# Designing a minibinder against chorismate mutase

The target is chorismate mutase from Gemmatimonadota.

Target sequence: MPEEEGEGAGDARRRLDDLRERIETLDDELIRLMGARREAVLEVGRLKRDLGLPVMDPAREARVVRRAAERARSQGVDEEMTRDVIWRIIASARETQEGERGWGPPDYPSRDTGSEDG

Starting binder sequence: MSELFKKIKKVLKEENPDNPKAGRVDIKLAKTMLEYLDKYKPDATEKERVKMIINVLKELDSKKGVEVLKKFLKKL

Co-folded model of the target and the binder:
């Protein structure tokens, strides 16, 4: 009664098609999350403008990449790939923030790590 | 400025001689920090610029990058 015995190549082809569809669904979720992230980044940019803070914040960008790499390690995802991907996402969002005309050069108000020497 | 970045890029590339893809973000972050300093602190000296790059590499937790740039800083 094993119906599976008569469908060897057909079963593999169907499984392949199912996996391809699943990958497409996962890709759609990635894009949705990137859009949600972009909305949050744009709001941060508006608040920075209201507070007179610089749009560029390299120390924060470093912390974001570090956190992502730590999360990748805990999930068995390649850390160097994750650093590269997250950096590319950050750079793209920074370009969007800079494309919105800000005010003149703001004072730099932060001394994020100035008290510690390496 | 491009001369300082060239020197920094060179020493950061050597931090992982057996894996040329490791440390790519160190170099990109160093470049971003120098662009920030050009825009917001143009009077910063070369030593101050390297110290600021070390600080952001600490935020990245790049222990090798920090070690390499501290040695570079001593020679400035």

Nothing here has been tested at the bench, so every structure and every change in binding is a model's prediction.

Mutant 1. Binding is evaluated for V25S, which is predicted to help. In the binder's second helix, V25 rests against target R83 and W87. Serine gives up R83 but stays against W87 and adds a hydrogen bond to it, so a small polar group seems to suit this spot beside the indole ring. Elsewhere, binder Y40 gains a hydrogen bond to the backbone of target V55, while binder T32 loses contact with W87. This mutant becomes the working design.

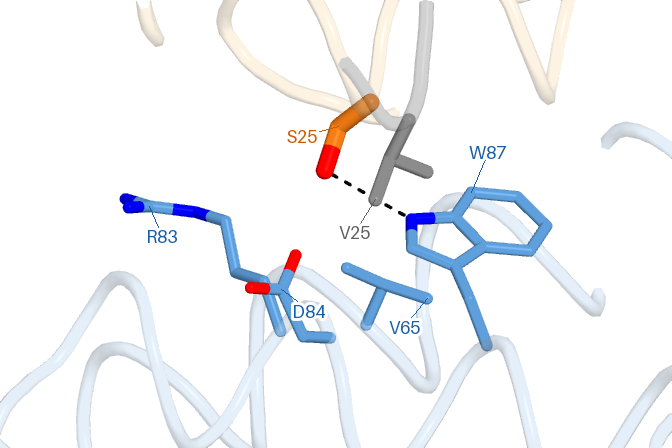
V25S beside target R83, D84 and W87, with the old side chain in gray, the new one in orange and target residues in blue. The close-ups each come from a single predicted structure, whose polar contacts are dashed; some don't hold up in repeat predictions, and the text doesn't count them.

Mutant 2. T32N: predicted binding improves over the working design. Two turns along the same helix, threonine touches target P58 and hydrogen-bonds to target R94. Asparagine instead lies against R94 and hydrogen-bonds to target E61. An amide can both donate and accept hydrogen bonds, which plausibly suits a position between an acidic and a basic residue. T32N is carried forward.

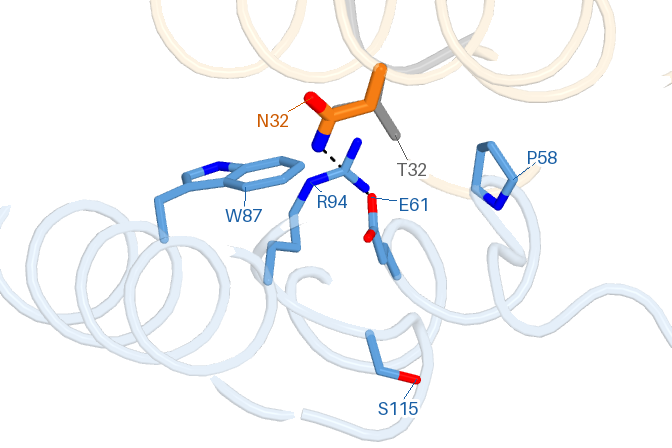
T32N with target P58, E61, W87 and R94.

Mutant 3. Given K21A, S25E, K39Q and D61P, the model would expect greatly diminished binding. No reliable complex emerges, so only the old contacts can guide us. Binder K21 lies against target E80, S25 bonds to target W87, K39 touches target M56, and the loop residue D61 forms a salt bridge with target R66. Proline cannot make that bridge, and glutamate may crowd W87, but four simultaneous substitutions leave the cause open.

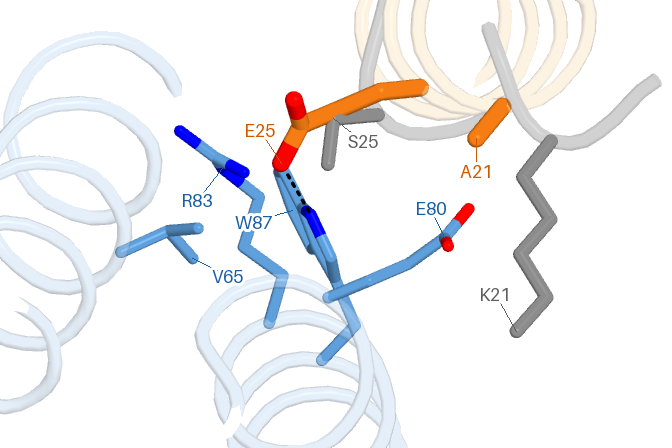
S25E and K21A near target V65, E80, R83 and W87.

Mutant 4. Binding is evaluated for K39F, which is predicted to hurt it severely. The lysine, late in the second helix, leans on target M56, and with phenylalanine there the model cannot place the binder with confidence. Aromatic rings usually sit comfortably against methionine, so the old contact does not explain the result. The working design keeps K39.

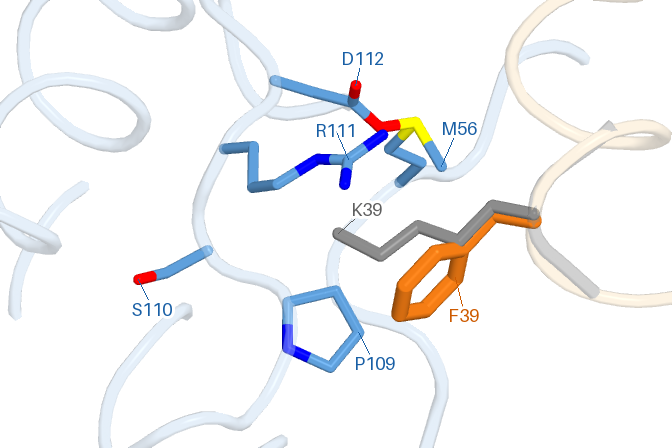
K39F laid onto the earlier design's pose, near target M56 and P109 to D112.

Mutant 5. L29F, E35L, Y40L and L60M: predicted binding deteriorates sharply versus the working design, and no dependable pose is found. Binder L29 normally nestles among target P58, A62 and W87, where a ring may be too bulky, and binder L60 touches target A62 and V65. The new leucines can reproduce neither E35's salt bridge to target R94 nor Y40's hydrogen bond to the target backbone. Any of these changes could contribute.

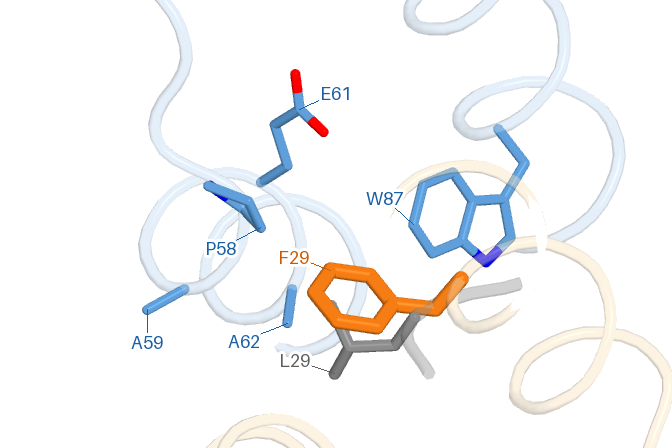
L29F among target P58, A59, E61, A62 and W87.

Mutant 6. Given K21S, the model would expect diminished binding. The lysine, early in the second helix, lies against target E80. Serine keeps that contact and adds a hydrogen bond to the E80 backbone, yet the mutant is set aside. Losing a positive charge near the glutamate may cost more here than the bond repays: an extra hydrogen bond does not guarantee a better design.

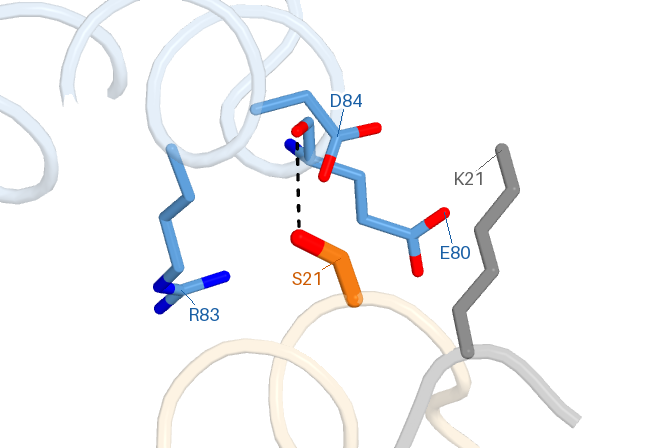
K21S with target E80, R83 and D84.

Mutant 7. Binding is evaluated for L60E, which is predicted to weaken it greatly. In the binder's third helix, L60 covers the nonpolar side chains of target A62 and V65. The glutamate mutant has no convincing docked arrangement. A likely reason is that a carboxylate pressed against this patch would lose water without finding a partner.

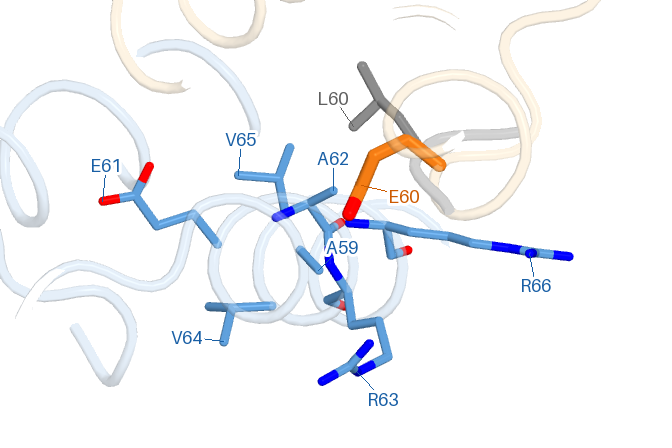
L60E laid onto the earlier design's pose, near target A62, V65, R66 and their neighbors.

Mutant 8. E35V, Y36M, K39Q and Y40W: predicted binding falls far below that of the working design, and the binder shifts on the target. Valine loses E35's salt bridge to target R94. Binder M36 leaves target P54 and reaches E61 and R94, while Q39 trades target M56 for R94 and E98. Binder W40 also turns toward R94 and E98, abandoning P54 and the V55 backbone bond.

At the helix's other end, binder K28 gains a salt bridge to target E80, but S25 leaves target W87 and R24 loses its bridge to target D84. The new contacts apparently cannot replace the old anchors.

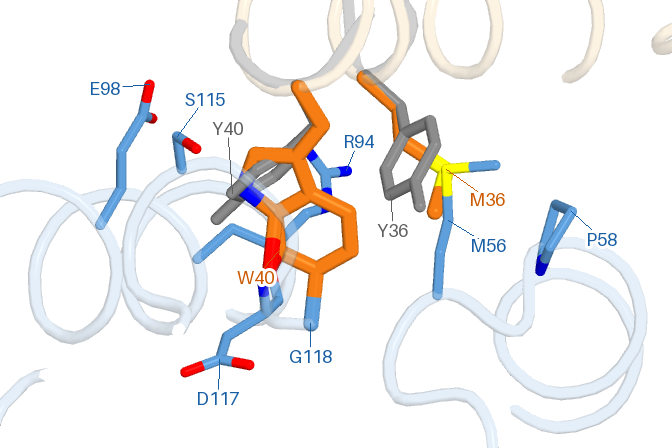
Y40W and Y36M, with the old binder laid onto the new pose, near target M56, P58, R94 and E98.

Mutant 9. Given R24H, M33I, Y40L and L60F, the model would expect much poorer binding, and it settles on no trustworthy complex. Histidine is shorter than R24 and mostly neutral, making it a weak partner for target D84. Leucine lacks Y40's hydroxyl, while I33 and F60 reshape the surfaces facing target P58 and A62. The individual effects cannot be separated.

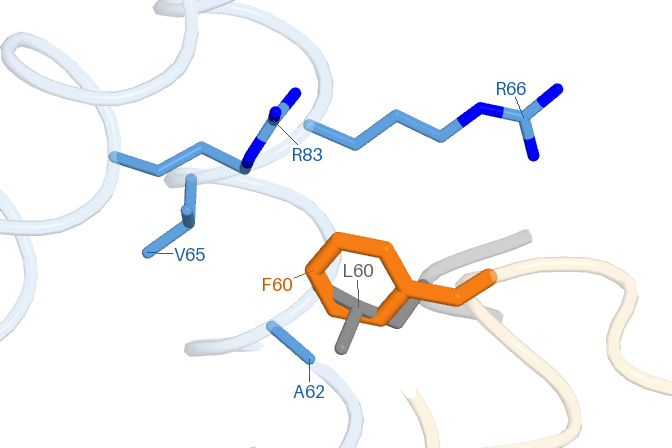
L60F with target A62, V65, R66 and R83.

Mutant 10. Binding is evaluated for K21E, L29A, Y36H and L60V, which together are predicted to hurt it badly. The binder's placement is again uncertain. K21E puts a negative charge beside target E80, and the other substitutions shrink side chains that cover the target's nonpolar surface around M56, P58, A62 and W87. Repulsion and lost packing are both reasonable suspects.

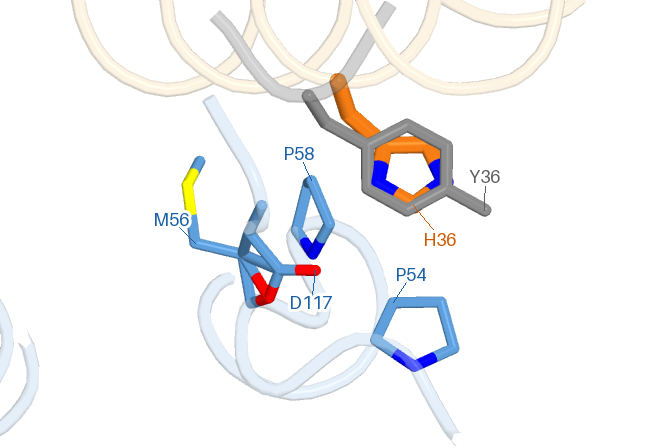
Y36H near target P54, M56 and P58.

Mutant 11. L60G: predicted binding deteriorates versus the working design. With no side chain, glycine loses leucine's packing on target A62 and V65 and only grazes A62 and R66. Binder L29 moves from target P58 to E61, and S25 no longer lies against target W87. The penalty is milder than for L60E, suggesting that this patch tolerates a gap better than a charge. L60 stays.

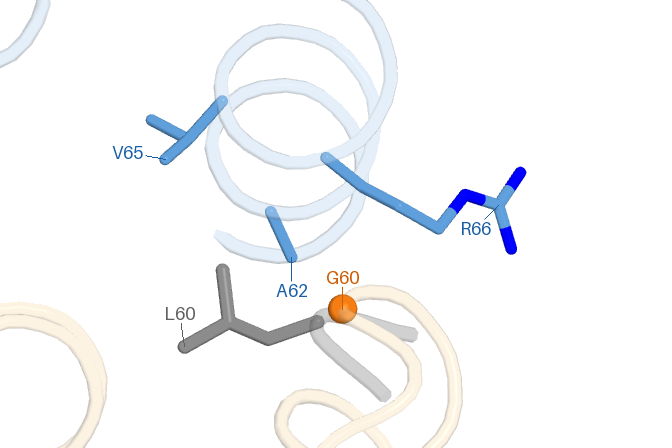
L60G with target A62, V65 and R66.

Mutant 12. Given K58E, the model would expect greatly diminished binding, with no well-defined complex. Binder K58, in the third helix, only brushes target R66, and a glutamate might even seem the better match for arginine. The contacts do not explain this loss.

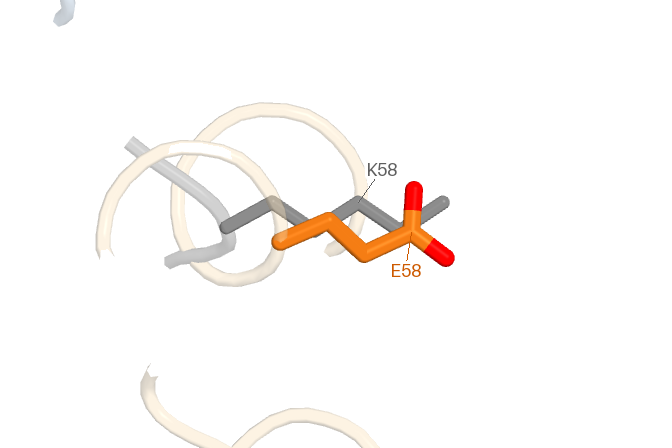
K58E laid onto the earlier design's pose, with no target residue close enough to be drawn.

Mutant 13. Binding is evaluated for R24F, K28R, M33I and Y40W, a combination predicted to do serious harm. No credible pose results. Phenylalanine cannot form R24's salt bridge to target D84, and tryptophan lacks the tyrosine hydroxyl near target V55. K28R and M33I alter the side chains lying on target W87 and P58. This mutant changes the same positions, 24, 33 and 40, as mutant 9, without showing which matters most.

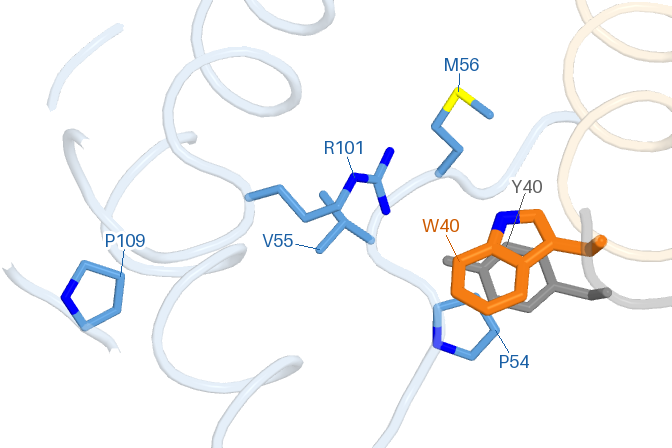
Y40W near target P54, V55, M56 and R101.

Mutant 14. L29K: predicted binding drops steeply from that of the working design, and the model cannot dock the mutant reliably. As a lone substitution, this is more informative than the earlier changes at position 29. Leucine fills the space among target P58, A62 and W87, and a charged amine is probably costly to bury in such nonpolar surroundings, even with target E61 nearby.

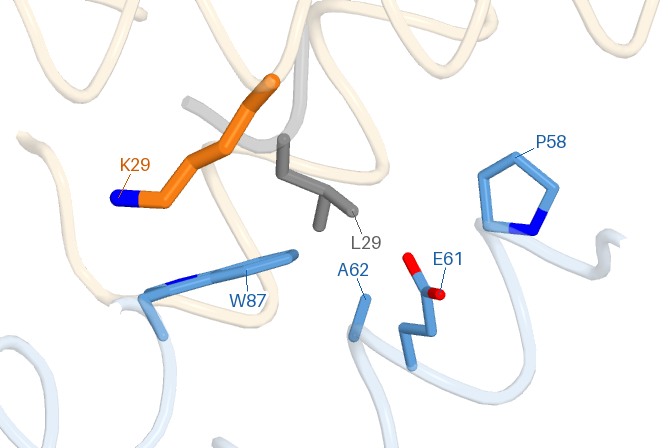
L29K among target P58, E61, A62 and W87.

Mutant 15. Given P17K, K21S, K39F and L60G, the model would expect improved binding. Binder S21 now lies against and hydrogen-bonds to both target E80 and R83, where lysine touched only E80. F39 keeps target M56 and also reaches W103 and P106 in a target loop, good partners for an aromatic ring. Binder Y40 joins in, packing against W103 and bonding to its backbone. G60 again makes only glancing contact, and binder V56 and E59 lose some packing on the target. Loop position 17 has no steady target contact before or after.

K21S, K39F and L60G each fared worse alone, so their effects depend on context. P17K might change how the loop leads into the second helix, but it is never tested alone and cannot be given the credit. All four substitutions enter the working design.

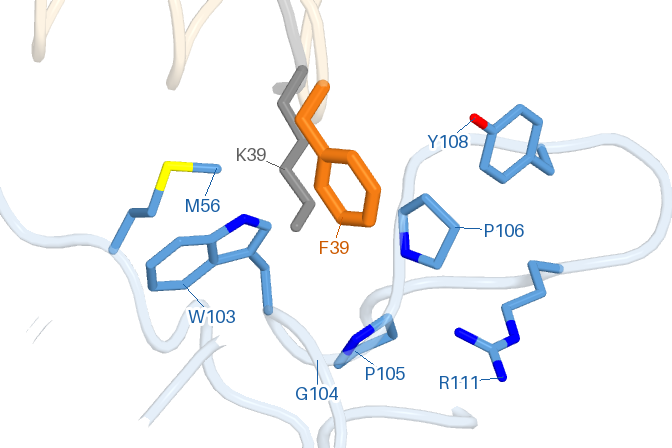
K39F with target M56 and the loop residues W103 to P106.

Mutant 16. Binding is evaluated for N32L, which is predicted to hurt it substantially. Leucine touches target P58, E61 and R94 but cannot make asparagine's hydrogen bond to E61. Binder E35 also loses its salt bridge to R94, and F39 lets go of target W103 and P106. Together with mutant 2, this suggests that position 32 needs a polar group suited to E61, so N32 stays.

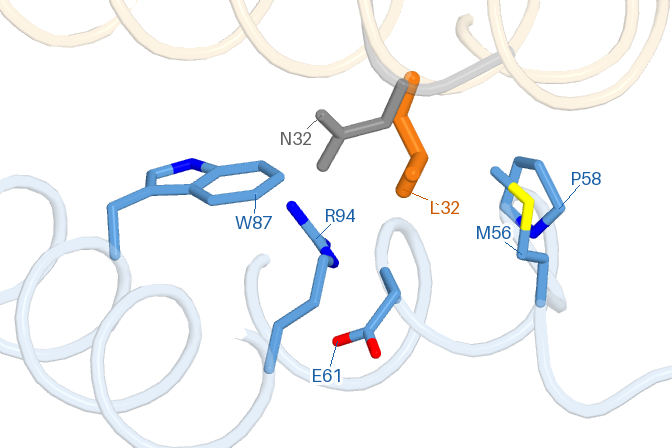
N32L with target M56, P58, E61, W87 and R94.

Mutant 17. S21K, S25V, F39K and G60L: predicted binding deteriorates greatly versus the working design. All four restore starting residues. Binder L60 regains target V65 and V25 regains target R83, but the serines' hydrogen bonds to target E80, R83 and W87 disappear. K39 only skims target M56 and W103, and Y40 loses its bond to the V55 backbone. Since K17 and N32 remain, those two are evidently not enough to sustain the predicted gain.

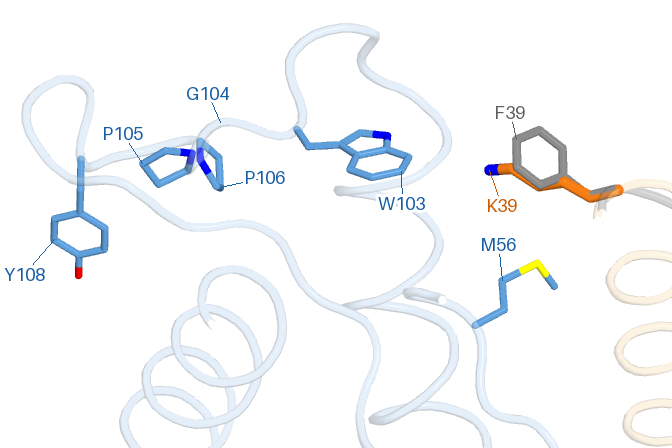
F39K with target M56, W103, G104, P105 and P106.

Mutant 18. Given R24I, Y36H, Y40N and V56I, the model would expect far weaker binding, and it finds no secure placement. Isoleucine cannot pair with target D84 as R24 does. Asparagine is probably too short to span Y40's contacts with target P54, M56, W103 and P105, while H36 and I56 both alter the binder's cover over target P58. No single substitution can be blamed.

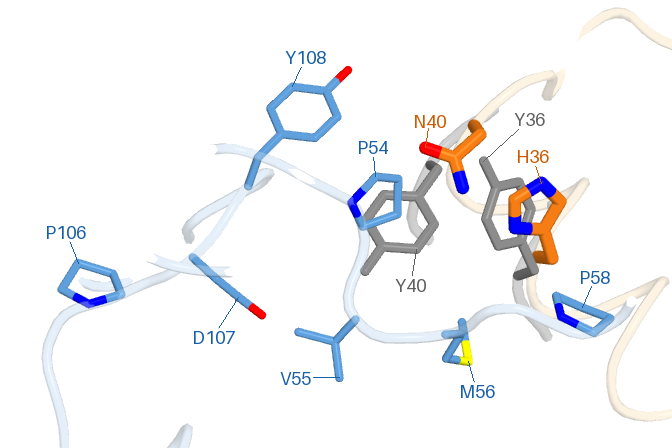
Y40N and Y36H near target P54, V55, M56 and P58.

Mutant 19. Binding is evaluated for A22L, R24D, S25A and Y40F, which are predicted to reduce it greatly. Binder L22, like the alanine it replaces, hardly reaches the target. D24 loses the salt bridge to target D84, and A25 still touches target W87 but cannot hydrogen-bond to it. F40 keeps only target P54, losing the backbone bonds to V55 and W103. Binder F39 slides from target P106 to G104 and P105, and E35 comes close to the like-charged target E98. The loss of several polar anchors at once is a plausible cause.

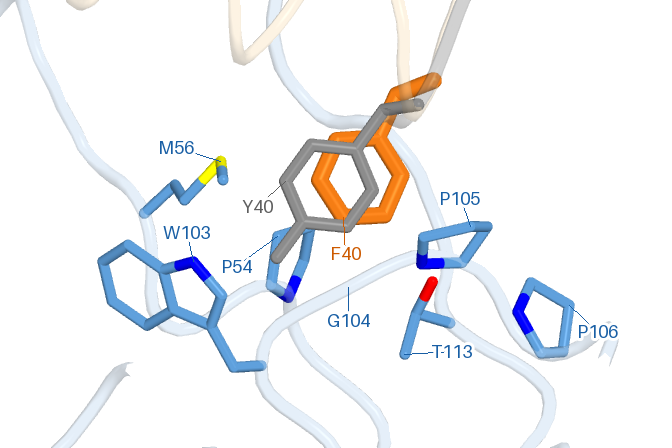
Y40F with target P54, M56 and W103 to P106.

The best design overall is mutant 15, which carries P17K, K21S, V25S, T32N, K39F and L60G. It is predicted to bind far better than the starting design, and its interface is modelled with confidence.

Final binder sequence: MSELFKKIKKVLKEENKDNPSAGRSDIKLAKNMLEYLDFYKPDATEKERVKMIINVLKEGDSKKGVEVLKKFLKKL

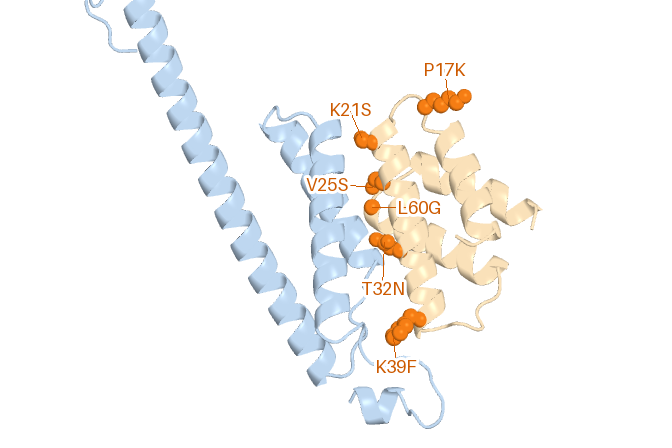
The whole final complex, with the target in pale blue, the binder in pale orange and side chains that differ from the start as orange spheres.

Against this target, the predictions favor a binder whose second helix carries most of the interface, with nonpolar packing interspersed with well-placed polar groups. The clearest preferences, from single substitutions, are serine at 25 to bond with target W87, leucine at 29 against target A62 and W87, and asparagine at 32 between target E61 and R94. Binder K28 also rests on W87, and M33, Y36 and V56 cover target P58.

At the far end of that helix, the predictions favor aromatic side chains. Y40 packs around target P54, M56 and W103 and bonds to the target backbone, while F39 reaches W103 and P106. F39, S21 and G60 are favored only as a set with K17. Salt bridges join binder R24 to target D84, E35 to R94 and E59 to R63. These and Y40 look worth keeping, although R24, E35 and Y40 were changed only in groups and E59 was never varied.

The predictions argue against lysine at 29, leucine at 32, glutamate at 58 or 60, and combinations that strip out several polar anchors. They also warn against assuming that a substitution's effect alone will hold in a new background.